# Mutating a minibinder against a phosphotyrosine protein phosphatase I domain

The target is a phosphotyrosine protein phosphatase I domain-containing protein from *Elstera cyanobacteriorum*.

Target sequence: MGGTQDNRIKVLFFSAGNAVRSILAEAILNRIAPSRFRAFSAGSVPTFCLDPHALGLLRDLGYPTAHLRSKSWTEFLGDGAPRMDLVVNLGSFLPLHPLPGAPLVVEWQIPAPARCALSFITEAHAVYGQLEDRITQLAVQPLRALLQIDETRAA

Starting binder sequence: SLKEEFEQAFFEELLYDLKIYLEMAKKGDEQAIQQLRRVLENFDKKIKSVREQPEMQEIIKKIKDFF

Predicted structure:
């Protein structure tokens, strides 16, 4: 725990509100590949409130949700904050401010679910499926070599 | 304008979510209570045009009254 080196690849999923897409992505990666990755999420204009249908979807699929929250990217600036290796921008309208450690930034084009009461649950499931597919592909890549992260830098 | 359209969509989405969470919180859902508390704690950080909407002010008052 304290004092133990964490060699997992740290990934920040970034969106505007940090209420749907980036929350789902954080949950998915932490479940699919917890031994190789540690996922986080943040927003440029956080709602500070998870979308209730996204929360419900994760609960229905058996994800732990108590730790998930909508939060500002500025939480990742402090000296005690984890340093990211990779940032995945899920379509934030606003530009991503540079983070310490100069993580690689990639852009994914994942549309936000349309907000009407009758269709949102279906669209949230579709967004979940798109994210699961993309994150599964990410998790099988030799990312340490592609990100130029080696054992000597982990210290 | 695109800015006005974004801010209106953001407002409508947040308002809708808060109404749902308030009903869930009245039924004792602890995560809903947690979400509402976080919104109150961070309300002053919201976009000014969203904070000033009359319906947003009304729902925030109802949430405060719940606590």
């Amino acid at each position: 725990m304290g004092g133990t080196q964490d060699n997992r690849i740290k990934v920040l999923f970034f969106s505007a509100g940090n209420a749907v897409r980036s929350i789902l992505a954080e949950a998915i990666l932490n479940r699919i590949a917890p031994s190789r990755f540690r996922a986080f999420s943040a927003g440029s204009v956080p709602t500070f409130c998870l979308d209730p249908h996204a929360l419900g979807l994760l609960r229905d699929l058996g994800y732990p949700t108590a730790h998930l929250r909508s939060k500002s990217w500025t939480e990742f600036l402090g000296d005690g904050a984890p340093r990211m290796d990779l940032v995945v921008n899920l379509g934030s309208f606003l530009p991503l401010h540079p983070l310490p450690g100069a993580p690689l930034v990639v852009e994914w084009q994942i549309p936000a679910p349309a907000r009407c009461a009758l269709s949102f649950i279906t669209e949230a499931h579709a967004v979940y499926g798109q994210l699961e597919d993309r994150i599964t592909q990410l998790a099988v890549q030799p990312l340490r070599a592609l990100l130029q992260i080696d054992e000597t830098r982990a210290a | 304008s695109l800015k006005e359209e974004f801010e209106q969509a953001f407002f409508e989405e947040l308002l809708y979510d808060l109404k749902i969470y308030l009903e869930m919180a009245k039924k004792g859902d602890e995560q809903a209570i947690q979400q509402l508390r976080r919104v109150l704690e961070n309300f002053d950080k919201k976009i000014k045009s969203v904070r000033e909407q009359p319906e947003m002010q009304e729902i925030i008052k109802k949430i405060k009254d719940f606590f």

All structures and binding outcomes here are computed predictions, with no affinity measurements behind them.

## 1. Leu18 to Asn, Val39 to Ile

With Leu18 to Asn and Val39 to Ile, the modelled interface deteriorates sharply. In the starting binder, Val39 rests against target Cys49 and Leu18 grazes it. The mutant cannot be placed reliably on the target, so the cause is unclear. The starting binder remains the template.

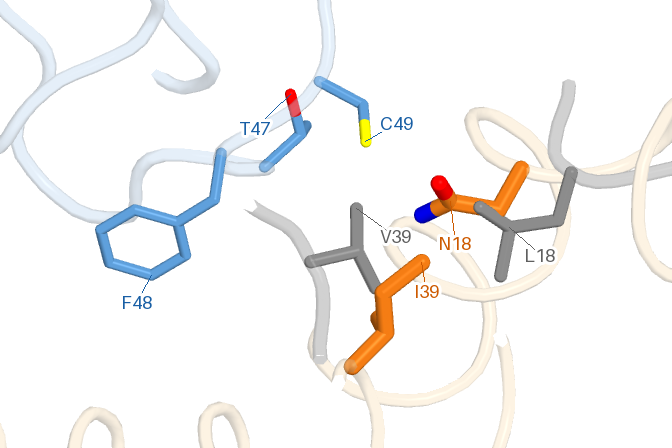
Leu18 to Asn and Val39 to Ile near target Thr47, Phe48 and Cys49, with old side chains gray, new ones orange and target residues blue. In every panel, a dashed line is a polar contact in that particular model; the discussion ignores those that don't recur across predictions.

## 2. Ala9 to Glu, Glu13 to Asn

Ala9 to Glu and Glu13 to Asn greatly increase predicted affinity. Position 9 makes no lasting target contact in either form, while Asn13 stays against target Arg115 but lacks the salt bridge of Glu13. These contacts do not explain the gain. This design becomes the template.

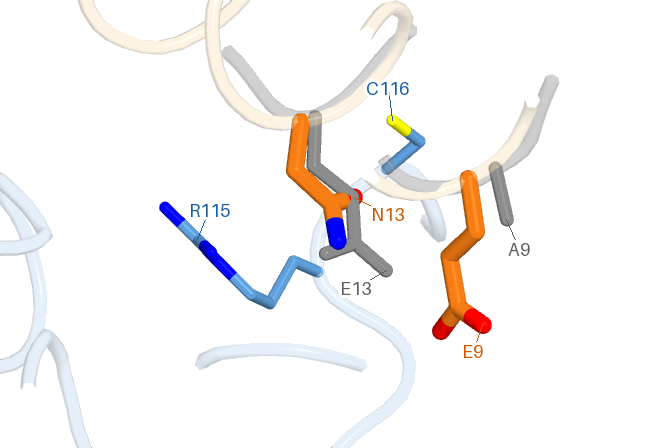
Glu13 to Asn and Ala9 to Glu, with target Arg115 and Cys116.

## 3. Asp17 to Met, Ile20 to Thr, Arg38 to Asn

The design with Asp17 to Met, Ile20 to Thr and Arg38 to Asn is predicted to bind more tightly. In helix 1, Asp17 forms a salt bridge with target Arg115 but lies near the like-charged Asp51. Neutral Met17 instead spreads over target Thr47, Cys49, Asp51 and Pro52, and Thr20 preserves contact with Pro52.

In helix 2, Asn38 removes a positive charge beside target Arg69 and hydrogen-bonds to the backbone of Phe48 rather than Ser70. Binder Asn13 also gains a hydrogen bond to target Arg115. Relief of charge repulsion plausibly contributes, although no mutation is tested alone. All three enter the template.

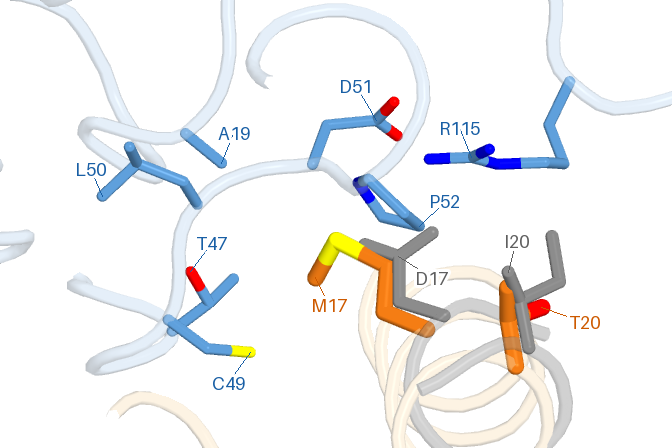
Asp17 to Met and Ile20 to Thr, with target Thr47, Cys49, Asp51, Pro52 and Arg115.

## 4. Phe6 to Leu, Phe10 to Ile, Gln31 to Arg, Lys46 to Arg

Together, Phe6 to Leu, Phe10 to Ile, Gln31 to Arg and Lys46 to Arg are expected to hurt. Arg31 gives up hydrogen bonds to target Thr65 and approaches target Arg59, whose salt bridge with binder Asp29 disappears. Ile10 loses target Pro46 and Thr47. These losses may outweigh the new contacts of Leu6 with target Val45 and Phe93, and of Arg46 with Phe48. The template stands.

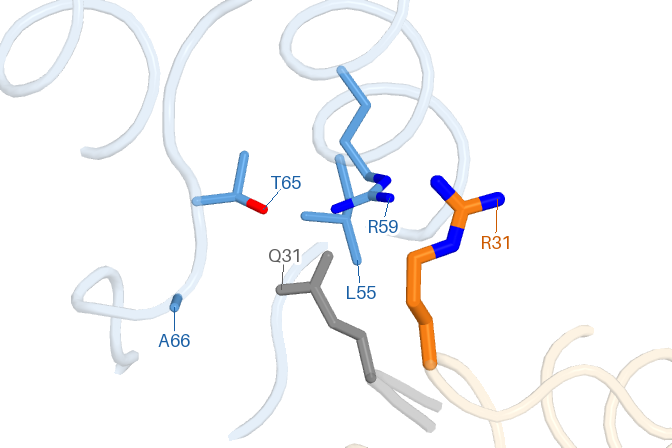
Gln31 to Arg, with target Leu55, Arg59, Thr65 and Ala66.

## 5. Asp29 to Ser, Gln35 to Asp

Predicted affinity decreases steeply with Asp29 to Ser and Gln35 to Asp. The salt bridge to target Arg59 passes from the binder's loop to Asp35, which abandons the Cys49 packing and Leu50 backbone hydrogen bond of Gln35. Binder Tyr16 also loses target His53. The relocated charge may pull the binder out of register, and neither mutation is kept.

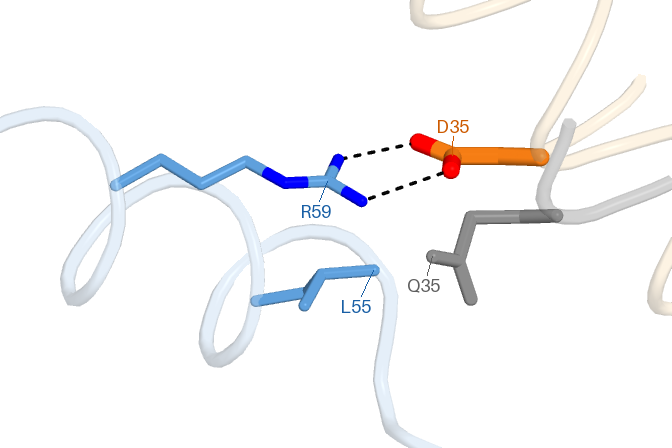
Gln35 to Asp near target Leu55 and Arg59, with the old binder overlaid on the new pose.

## 6. Met17 to Arg, Leu18 to Tyr

Met17 to Arg and Leu18 to Tyr leave predicted affinity essentially unchanged. Arg17 forms a salt bridge with target Asp51, and Tyr18 hydrogen-bonds to the backbone of target Thr47. However, binder Lys46 loses its bond to that backbone, and Phe10 leaves target Pro46. Gains and losses may cancel, and the template is retained.

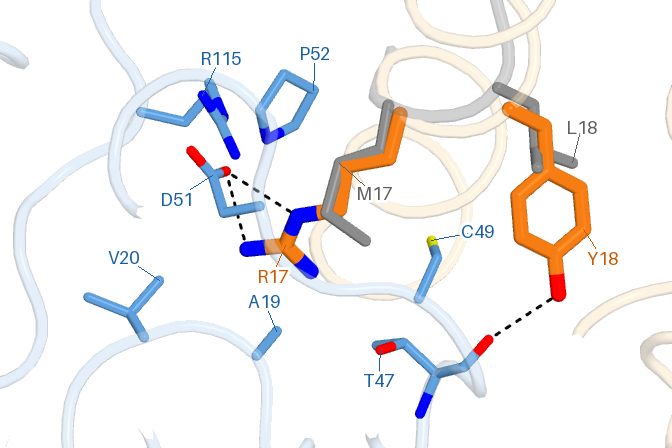
Met17 to Arg and Leu18 to Tyr, with target Thr47, Cys49, Asp51 and Pro52.

## 7. Tyr16 to Phe, Asp29 to Asn

The modelled interface deteriorates with Tyr16 to Phe and Asp29 to Asn. Phe16 still lies against target His53 and Arg115 but has no hydroxyl to hydrogen-bond with His53. Uncharged Asn29 loses the salt bridge to target Arg59. Either loss could be responsible, and the design is discarded.

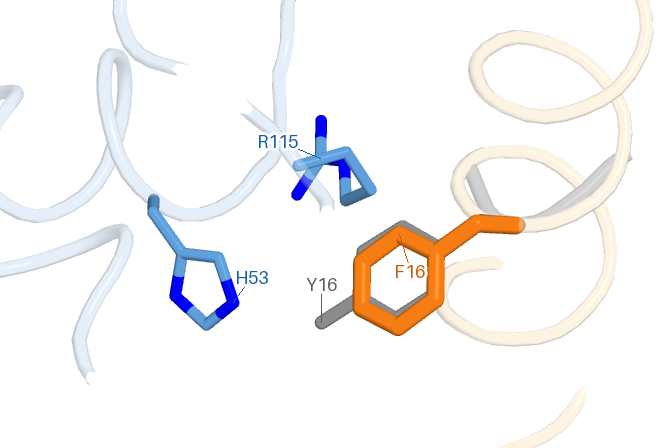
Tyr16 to Phe, with target His53 and Arg115.

## 8. Phe6 to Gln, Asn13 to Phe, Tyr16 to Phe, Leu18 to Ile

Combining Phe6 to Gln, Asn13 to Phe, Tyr16 to Phe and Leu18 to Ile weakens predicted binding. Gln6 and Ile18 make no persistent target contact. Phe13 touches target Asp51 and Arg115, but the hydrogen bonds from position 13 to Arg115 and from 16 to target His53 are gone. Aromatic packing seems a poor substitute on this polar patch. The template is unchanged.

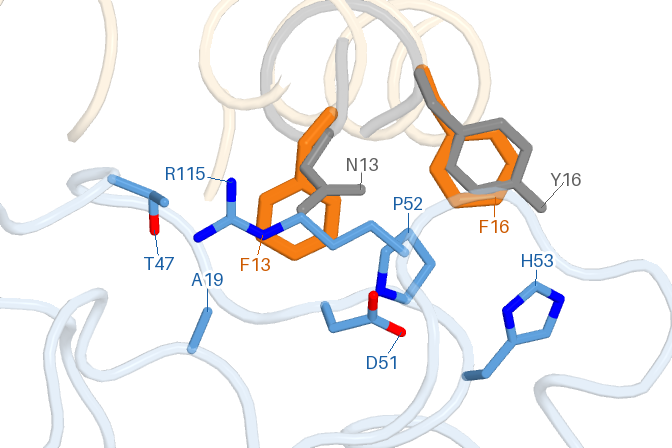
Asn13 to Phe and Tyr16 to Phe, with target Asp51, His53 and Arg115.

## 9. Phe10 to Ile, Leu14 to Ile

Phe10 to Ile and Leu14 to Ile decrease predicted affinity. The Phe10 ring covers target Val45, Pro46 and Thr47, whereas the smaller, branched Ile10 only brushes Val45. Closer contact between Ile14 and target Thr47 apparently fails to compensate, and the template stays.

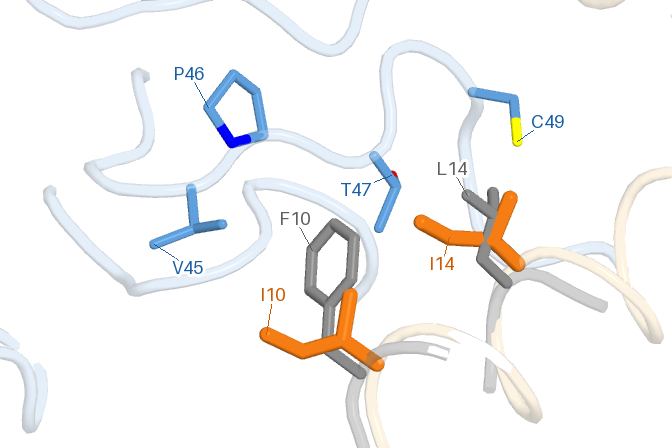
Phe10 to Ile and Leu14 to Ile, with target Val45, Pro46, Thr47 and Cys49.

## 10. Gln31 to Thr, Asn38 to Asp, Val39 to Met

With Gln31 to Thr, Asn38 to Asp and Val39 to Met, the binder is predicted to bind more weakly. Thr31 hydrogen-bonds to target Arg59 in place of Thr65. Asp38 loses the bond to the target Phe48 backbone and forms no salt bridge with Arg69, while Met39 keeps Cys49 but not Phe48. Helix 2 probably sits less securely, and none of these is carried forward.

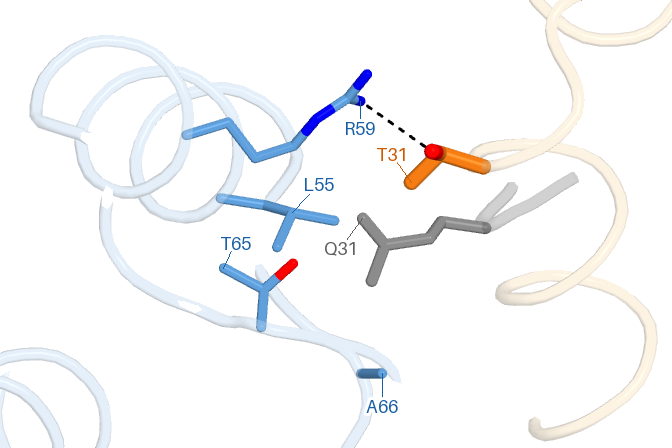
Gln31 to Thr, with target Leu55, Arg59, Thr65 and Ala66.

## 11. Phe10 to Gln, Asn42 to Ile

A large decrease in predicted affinity follows Phe10 to Gln and Asn42 to Ile. Gln10 retains target Val45 but loses Pro46 and Thr47, again suggesting that this surface suits a broad ring. Ile42 contacts target Phe48 as Asn42 does, yet binder Gln31 and Asn38 lose their hydrogen bonds to the target backbone. The template is kept.

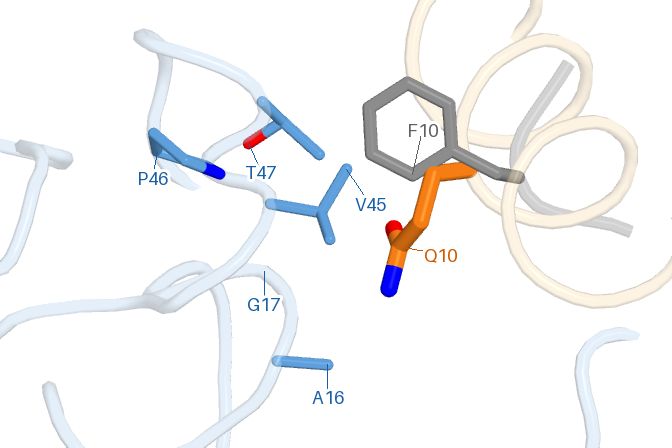
Phe10 to Gln, with target Val45, Pro46 and Thr47.

## 12. Gln35 to Asn, Lys45 to Gln, Lys46 to Leu, Phe67 to Leu

The modelled interface improves with Gln35 to Asn, Lys45 to Gln, Lys46 to Leu and Phe67 to Leu. The shorter Asn35 preserves the contact with target Cys49 and the hydrogen bond to the Leu50 backbone. Gln45 stays on target Phe48, and Leu46 joins it there, giving up a bond to the Thr47 backbone. Position 67 remains off the interface. Less charged, more hydrophobic surroundings may suit the Phe48 ring, but no mutation can be credited individually. This is the new template.

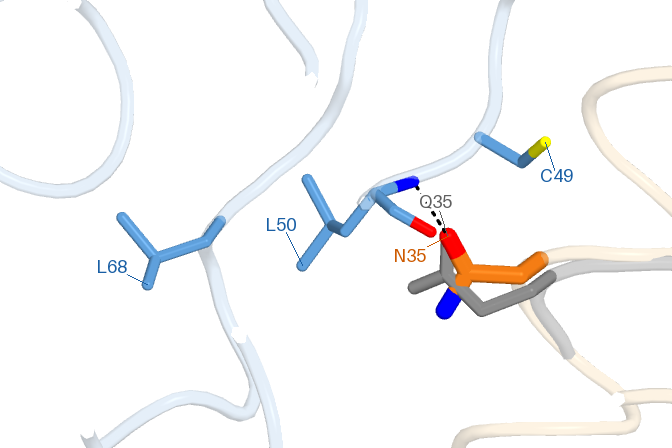
Gln35 to Asn, with target Cys49, Leu50 and Leu68.

## 13. Asn35 to Leu, Asn42 to Ile

Asn35 to Leu and Asn42 to Ile are expected to hurt severely. No dependable binding arrangement emerges, so the new contacts are unknown. A leucine side chain cannot reproduce the hydrogen bond from Asn35 to the target Leu50 backbone, though Ile42 may also contribute. Both mutations are dropped.

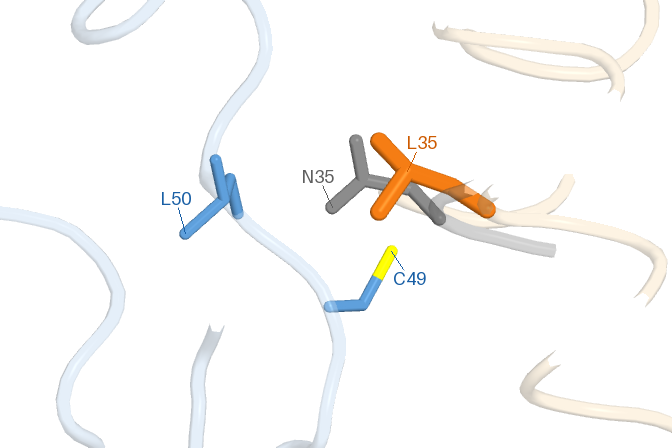
Asn35 to Leu, with target Cys49 and Leu50.

## 14. Asn38 to Ile, Asn42 to Met

The design carrying Asn38 to Ile and Asn42 to Met is predicted to bind far more weakly. Template Asn38 hydrogen-bonds to the target backbone at Phe48 and Ser70, whereas Ile38 merely grazes Phe48. Met42 holds its Phe48 contact, but binder Asn35 loses target Cys49 and Leu50. This suggests that helix 2 relies on its amides for anchoring. The template stands.

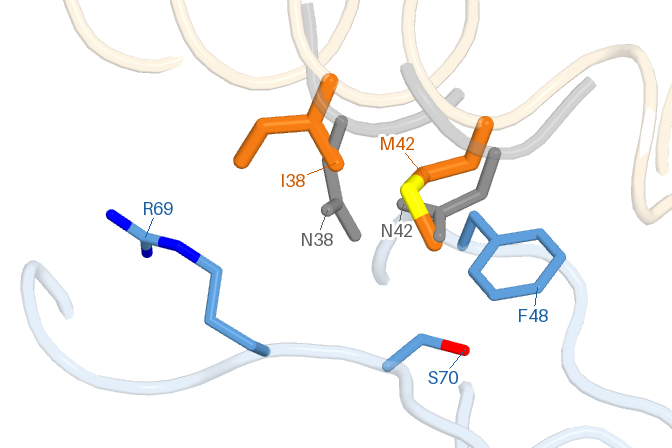
Asn38 to Ile and Asn42 to Met, with target Phe48, Arg69 and Ser70.

## 15. Phe6 to Leu, Tyr16 to His, Tyr21 to Leu, Asn42 to Leu

Phe6 to Leu, Tyr16 to His, Tyr21 to Leu and Asn42 to Leu sharply decrease predicted affinity. Template Tyr21 spans target Cys49, Leu50, Pro52 and Leu55 and hydrogen-bonds to the Leu50 backbone. Leucine offers neither its ring nor its hydroxyl, but the mutant's placement is too uncertain to assign a cause. The design is set aside.

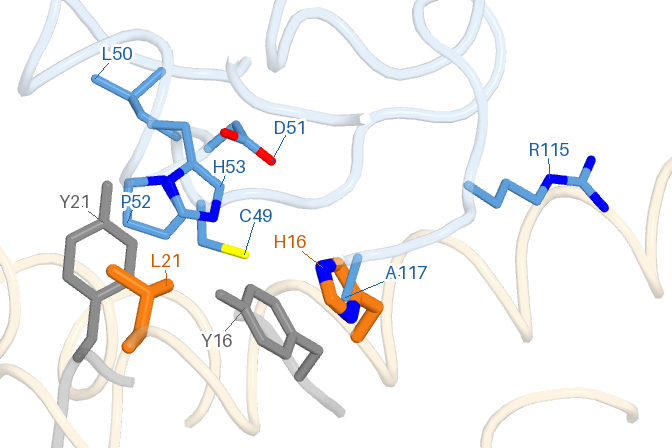
Tyr21 to Leu and Tyr16 to His, with target Cys49, Leu50, Pro52, His53 and Arg115.

## 16. Met24 to Leu, Gln34 to Gly, Asn38 to His, Asn42 to Val

With Met24 to Leu, Gln34 to Gly, Asn38 to His and Asn42 to Val, the modelled interface deteriorates greatly. No trustworthy complex is obtained. Gly34 removes a side chain that hydrogen-bonds to the target Ala66 backbone and may loosen helix 2, while His38 may fit the Asn38 site poorly. The template is unchanged.

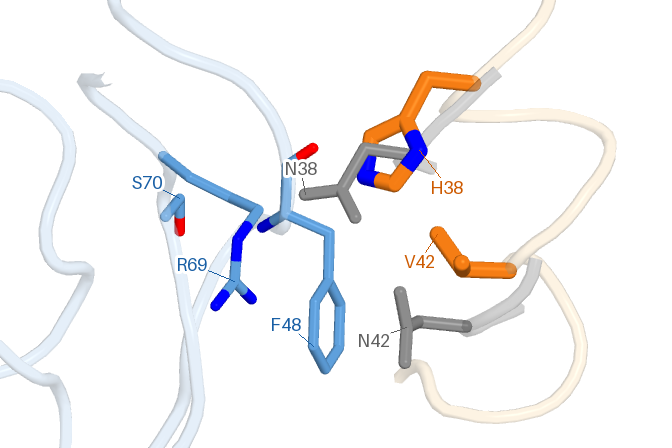
Asn38 to His and Asn42 to Val, with target Phe48, Arg69 and Ser70.

## The final design and what the predictions favor

Design 12 is the best overall, combining its mutations with those of designs 2 and 3. It is confidently modelled and predicted to bind much more tightly than the starting binder.

Final binder sequence: SLKEEFEQEFFENLLYMLKTYLEMAKKGDEQAIQNLRNVLENFDQLIKSVREQPEMQEIIKKIKDFL

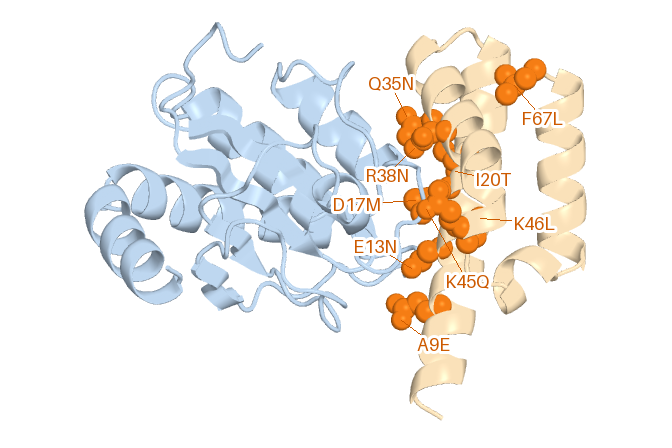
The final complex, with the target pale blue, the binder pale orange and side chains that differ from the start as orange spheres.

Because mutations come in groups, preferences at single positions are inferences. On helix 1, the predictions favor aromatic coverage: Phe10 over target Val45 to Thr47, Tyr21 across Cys49 to Leu55, and Tyr16 with its hydroxyl at His53. Asn13 suits target Arg115. Position 17 accommodates Met, or Arg alongside Tyr18, near target Asp51. In the connecting loop, Asp29 is favored opposite target Arg59.

On helix 2, the predictions favor neutral amides that hydrogen-bond to the target backbone: Gln31 at Thr65, Gln34 at Ala66, Asn35 at Leu50, and Asn38 at Phe48 and Ser70. Binder Val39, Asn42, Gln45 and Leu46 surround target Phe48. Every design with a hydrophobic replacement for Asn42 fares far worse, although its contacts do not show why.

The changes to avoid are removing the ring at position 10 or the hydroxyl at 16, neutralizing Asp29, placing like charges near target Asp51, Arg59 or Arg69, and exchanging the amides at 35, 38 and 42 for hydrophobic side chains.